The starting design is a 65-residue minibinder that wraps around its target, a Streptomyces SseB protein N-terminal domain-containing protein.

Target sequence: MGSELSTGTAELRAQMAAFLRGEGDPQALVEAARGAELLLPLLGEGALWSGELDDSRWLFAFTSTGEMHAFLQQKWEAAKPDELPAELARYVRYLRVGGEELLQELLPELVERDRVPMGVVVDVSSGLRAFLPPVSGIVPDGIALDKESVAKGELAAW

Starting binder: MKKYKEAMALARLPGGWKKFLKKLQKDVGEEIAEFLMENDDLIDSLEFLPKYKKKIVNEDGEEEQ

Here is the predicted structure of the unmutated complex.
Amino acid sequence: MGSELSTGTAELRAQMAAFLRGEGDPQALVEAARGAELLLPLLGEGALWSGELDDSRWLFAFTSTGEMHAFLQQKWEAAKPDELPAELARYVRYLRVGGEELLQELLPELVERDRVPMGVVVDVSSGLRAFLPPVSGIVPDGIALDKESVAKGELAAW
Amino acid sequence: MKKYKEAMALARLPGGWKKFLKKLQKDVGEEIAEFLMENDDLIDSLEFLPKYKKKIVNEDGEEEQ
């Protein structure tokens, strides 16, 4: 109940820091991400943030409101004031979702709509950032880049 | 972006995502993050937002109705 990070989120941050030290364990990082609570900023009534690179999208997720606000502040600093959406200037809403639910439920819904492989980048504005690619072992096989159904441009059968 | 493509090629191999994570840590993560933040886009989520309504938190830290 308190204001501290969940145990799963604290573990995720620890694994991200280990990667910066050259001591990272990829499996431990992914498992920690599944157990973490992640924040997804909402713009307006319900738009999520992503970035596109090459043939994939990367959904922006954050381990804390502090990390989320650091990202938003960079967006504000890059934009002219009269072009900044009012929601960013006054109010920041977000989804709070467990990493397992994000990877197993939300990502498939987004991929089904956009038909573009989608990974997650955690804390994109931070030197501690982590990338979770859309592959088997991280996302469901039906949306994994390394599986035949996705390679053929098909969504997995339900 | 050449190194990103190399990393993604690793991610497509069975078990290769582990090498992908280590390669991004070592070689390209900051460059990729900067590119993504400069090329961000919004994903309209209104179609499925009702199922996530109780997960929305406002600026004051309160769940929305």
């Amino acid at each position: 109940m308190g204001s501290e990070l969940s145990t799963g989120t604290a573990e995720l941050r620890a694994q991200m820091a280990a990667f910066l030290r050259g001591e990272g364990d990829p499996q431990a990082l992914v498992e920690a991400a599944r157990g973490a609570e992640l924040l997804l900023p909402l713009l307006g009534e319900g738009a999520l943030w992503s970035g596109e690179l090459d043939d994939s999208r990367w959904l922006f997720a954050f381990t804390s409101t502090g990390e989320m606000h650091a990202f938003l502040q960079q967006k504000w600093e890059a934009a002219k004031p009269d072009e900044l959406p009012a929601e960013l200037a006054r109010y920041v809403r977000y989804l709070r979702v467990g990493g397992e639910e994000l990877l197993q439920e939300l990502l498939p819904e987004l991929v089904e709509r956009d038909r573009v492989p989608m990974g997650v980048v955690v804390d994109v504005s931070s030197g501690l950032r982590a990338f979770l690619p859309p592959v088997s072992g991280i996302v469901p096989d039906g949306i994994a880049l390394d599986k035949e159904s996705v390679a053929k441009g098909e969504l997995a059968a339900w | 972006m050449k190194k990103y493509k190399e990393a993604m090629a690793l991610a497509r191999l069975p078990g290769g995502w582990k090498k992908f994570l280590k390669k991004l840590q070592k070689d390209v993560g900051e460059e990729i993050a900067e590119f993504l933040m400069e090329n961000d886009d919004l994903i309209d989520s209104l179609e499925f937002l009702p199922k996530y309504k109780k997960k929305i938190v406002n600026e004051d830290g309160e769940e929305e109705q």

Every structure and outcome here is a computer prediction, with nothing measured in a lab.

The binder's first helix rests against target L53 and W58, and its second covers a hydrophobic surface including F19, P26 and F131. Its first strand pairs with the backbone of target L48 and S50, its third helix meets L106 and L110, and its second strand pairs with Y94 and R96. Each step makes swaps in the running best, initially this starting binder.

Step 1, Y4F+L24K+I56E, is predicted to bind worse. F4 loses the hydrogen bond to target W58, K24 leaves target F131, and E56 gains a salt bridge to target R93 but gives up L95. Replacing hydrophobic contacts with charges is a plausible cost, though the swaps are not separated.

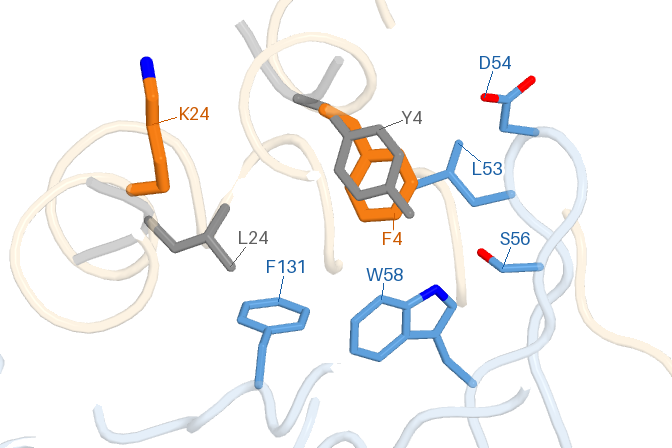
Y4F and L24K near target L53, W58 and F131, with old side chains gray, new ones orange and target residues blue. Only one of the repeated predictions is pictured each time, with dashes for its possible hydrogen bonds; some don't hold up in repeat predictions, and the text doesn't count them.

Step 2, W17I+K55D, leaves predicted binding about the same. Binder W17 spans target P26, Q27, V30, V135 and I138, whereas isoleucine reaches only V135. D55 keeps its backbone bond to target R96 but loses the salt bridge to E101. The contacts do not explain why these losses are tolerated.

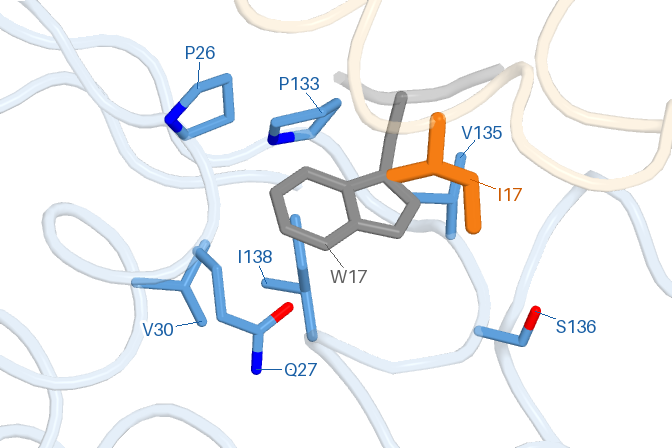
W17I beside target P26, V135 and I138.

Step 3, R12K+D41N+E64D, makes little difference to the prediction. K12 leaves target L145, and D64 loses the salt bridge to target R93. N41 trades a salt bridge with target R57 for a hydrogen bond to E52. These particular charge pairs appear dispensable.

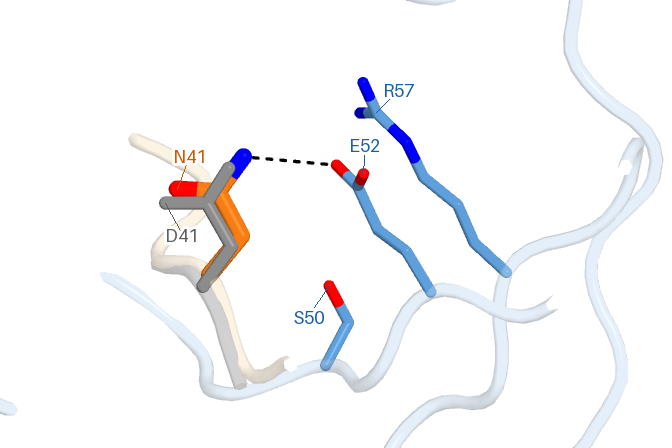
D41N among target S50, E52 and R57.

In step 4, Y4F+L49R is predicted to bind about as well as the start. F4 again lacks the hydroxyl that bonds to target W58, while R49 adds a salt bridge to target E109. Unless these effects cancel, the setback in step 1 more likely comes from L24K or I56E.

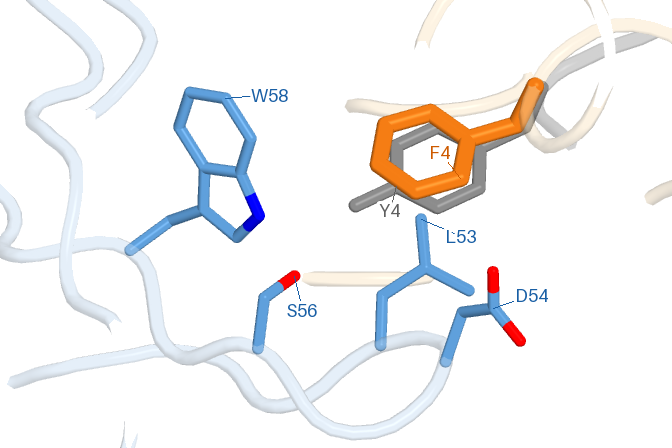
Y4F next to target L53, D54 and W58.

Step 5, D40V+K55Y, also comes out level. V40 still touches target W49 and F60 but cannot form the salt bridge to K75. Y55 replaces the salt bridge to target E101 with a hydrogen bond and preserves the strand pairing.

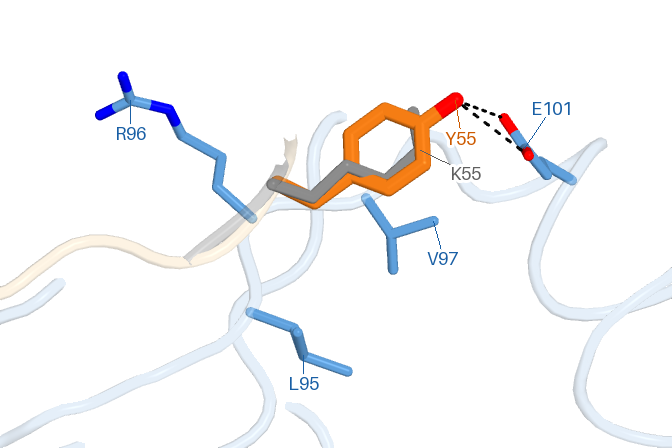
K55Y alongside target R96 and E101.

With S45G+N58S in step 6, predicted binding holds steady. Glycine gives up serine's hydrogen bonds to target G46 and its contact with L48, apparently at little cost. Binder position 58 only grazes the target before and after.

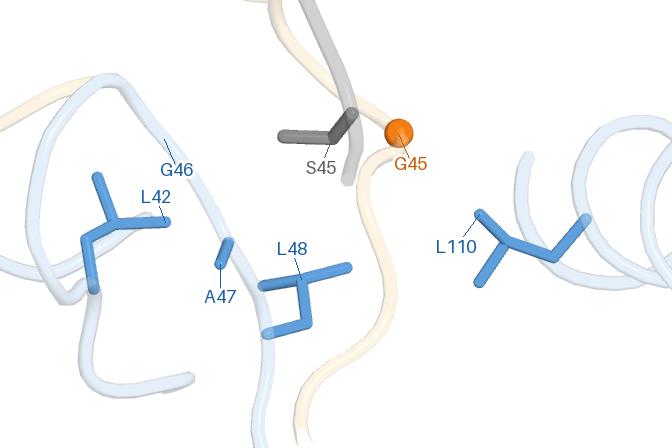
S45G near target G46, L48 and L110.

Step 7, D41P+F48V, is predicted to bind neither better nor worse. Proline has no backbone NH, and P41 loses the pairing with target S50, touching W49 and K75 instead. V48 shifts from target L106, E109 and L110 to L42 and G46. The new contacts may offset the old.

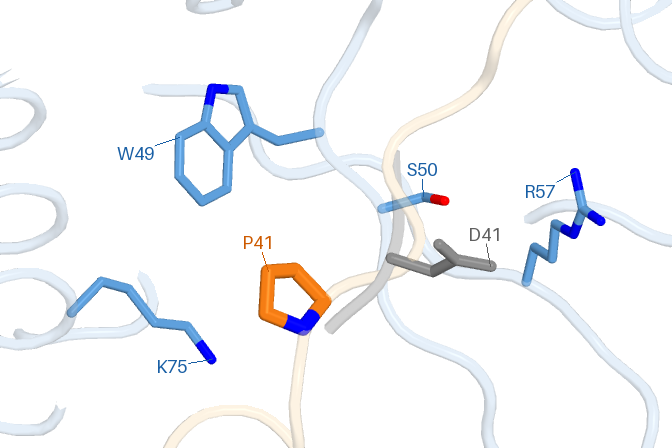
D41P with target W49, S50 and K75.

Step 8, L42M+E47W, has no clear effect on predicted binding. M42 loses leucine's contacts with target L43, A47 and W49, and W47 loses the salt bridge to target R113. No new contact accounts for this tolerance. The start remains the running best.

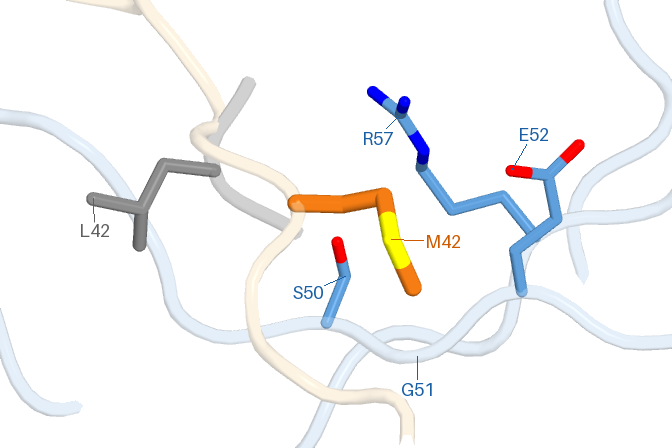
L42M near target S50, E52 and R57, with the old binder overlaid on the new pose.

Step 9, S45V+V57I, is predicted to bind better and becomes the running best. V45 loses serine's side-chain hydrogen bond but retains the backbone bond to target G46 and the contact with L48. I57, like valine, pairs with target Y94 and lies against Y94 and R96. Extra nonpolar surface at existing contacts may help, but neither swap can be credited alone.

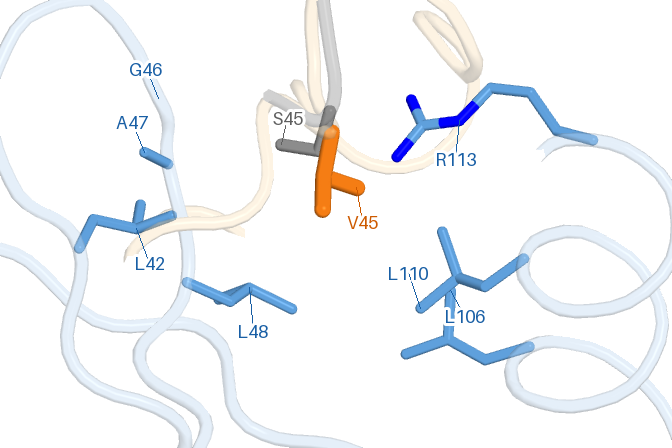
S45V beside target G46, L48 and L110.

In step 10, L24G+L36Y+I43F is predicted to bind worse. G24 has no side chain to reach target F131 and P133. Y36 moves from target G51, E52 and W58 toward F71, Q74 and K75, while F43 keeps its backbone pairing and reaches target L110, D114 and M118. Both steps that remove binder L24 fare worse, suggesting that it matters, although other swaps accompany it each time.

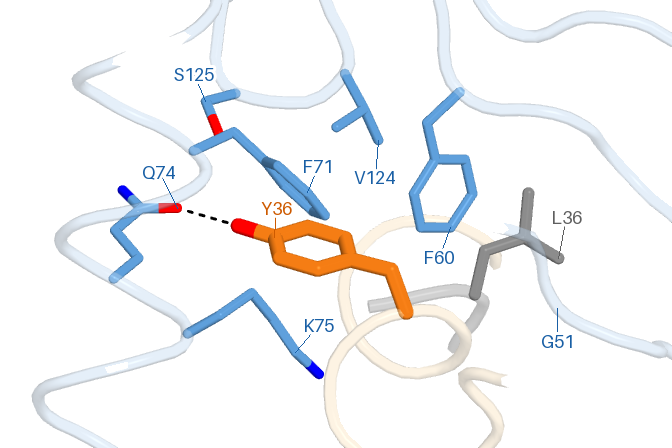
L36Y among target F60, F71, Q74 and K75.

Step 11, R12K+D40I, roughly matches the running best. Binder position 12 stays peripheral, and I40 touches target W49, F60 and K75 without the salt bridge. Together with D40V, this suggests that a compact side chain serves here with or without a charge.

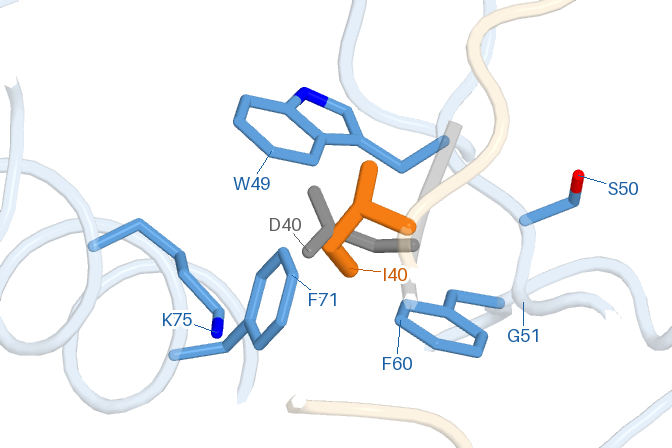
D40I near target W49, F60 and K75.

Step 12 brings W17M+L42W+D44I, and the design is predicted to bind worse. M17 retains target V135 and I138 but loses P26, Q27, V30 and G137. W42 and I44 keep their predecessors' contacts. Since shrinking binder W17 is tolerated in step 2, that loss is an incomplete explanation, and the cause stays unclear.

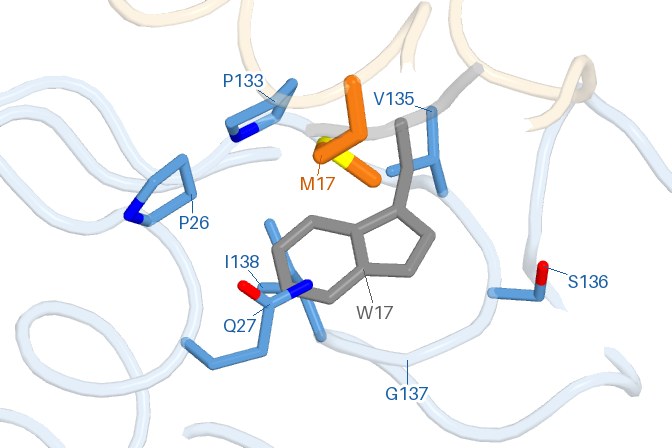
W17M with target P26, V135 and I138.

In step 13, Y52M+I57Y is predicted to bind better, and both swaps carry forward. Their partners are unchanged: target L106 for M52, and target Y94 and R96 for Y57. A flexible methionine may fit more closely, or a tyrosine ring may suit its aromatic and arginine neighbours, but the contacts cannot decide.

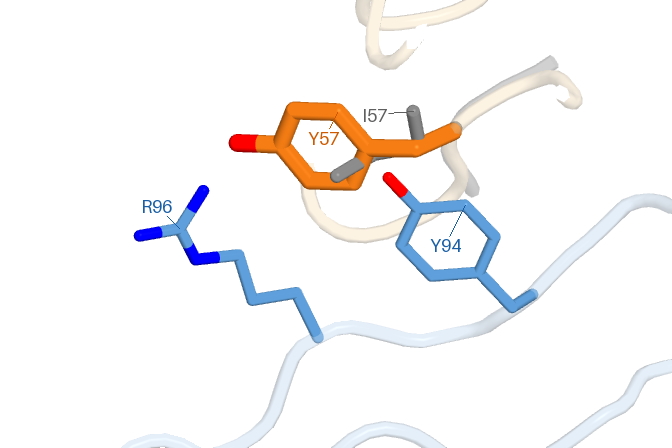
I57Y beside target Y94 and R96.

Step 14, Q25F+N39K, is predicted to bind worse. The side chain of binder Q25 hydrogen-bonds to the backbone of target R129 and F131. Phenylalanine reaches target M16 but can make neither bond. K39 keeps the backbone pairing with target E52, so position 25 is the likelier cause.

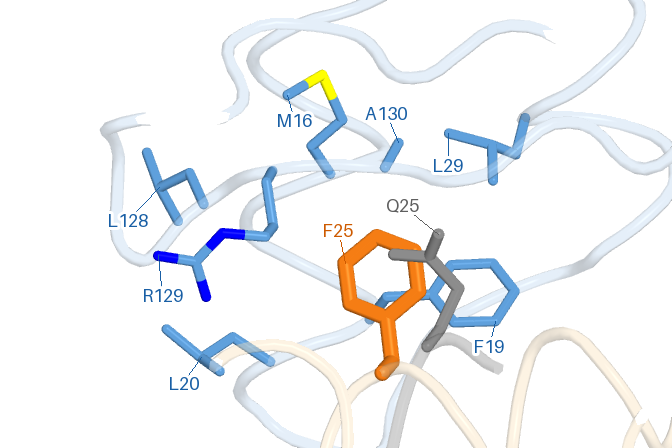
Q25F among target M16, F19, L29 and R129.

Step 15, Q25N+K26E+G29A, is predicted to bind better and takes over as the running best. The shorter N25 keeps a hydrogen bond to the backbone of target F131. E26 settles against target F19 and G22, and A29 against target F131, where the old residues only skim the surface. Alanine also favors helices more than glycine does, so a steadier, closer-fitting helix is a reasonable interpretation.

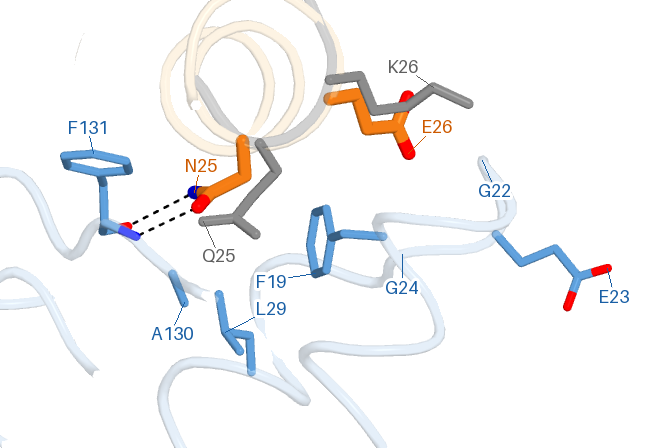
Q25N and K26E near target F19, G22 and F131.

In step 16, K22R+E26K is predicted to bind worse. R22 touches target P26 but loses lysine's contact with F19 and its hydrogen bond to the G24 backbone. K26 also withdraws from target F19. This fits a useful role for binder E26, though either swap could be responsible.

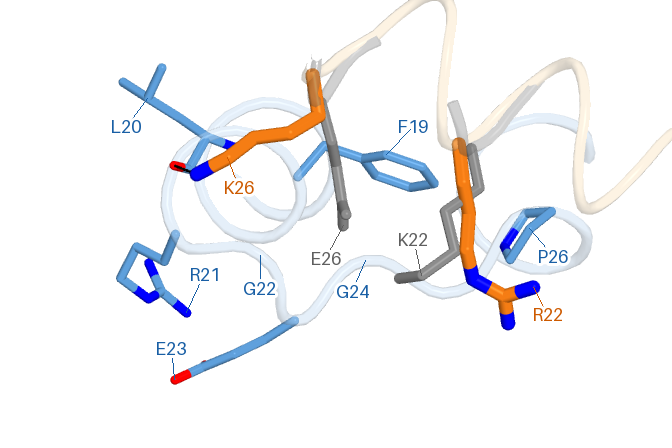
K22R and E26K near target F19, G22, G24 and P26.

The overall best comes from step 15 and is predicted to bind far better than the start. It carries Q25N+K26E+G29A+S45V+Y52M+V57Y.

Final binder: MKKYKEAMALARLPGGWKKFLKKLNEDVAEEIAEFLMENDDLIDVLEFLPKMKKKIYNEDGEEEQ

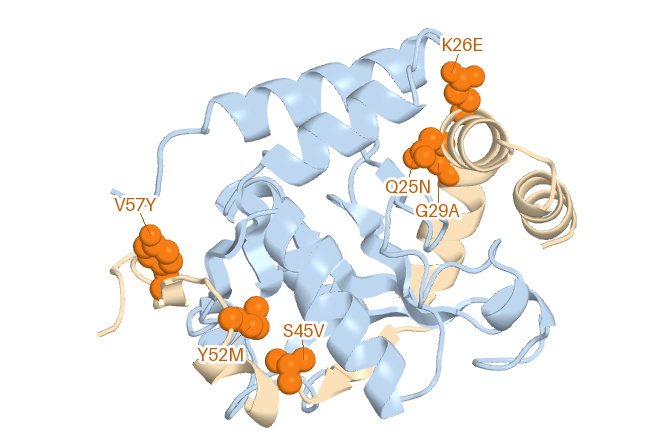
The final complex, with the target pale blue, the binder pale orange and side chains that differ from the start as orange spheres.

Against this target, the predictions favor a helix fitted closely to the F19 and F131 surface. On the binder, that means leucine at 24, a hydrogen-bonding amide at 25 and alanine at 29, with K22 and E26 against target F19. Hydrophobic L21, L36 and M37 extend that helix's contact.

They also favor backbone pairing along both binder strands, supported by valine at 45 beside target L48, methionine at 52 beside target L106, and tyrosine at 57 over target Y94 and R96. The salt bridges from binder positions 40, 41, 47, 55 and 64 appear to matter less. Since swaps always come in groups, the cautions are tentative: avoid charge or glycine at 24, an aromatic ring in place of the amide at 25, bulkier rings at 36, 42 and 43, and charge at 56.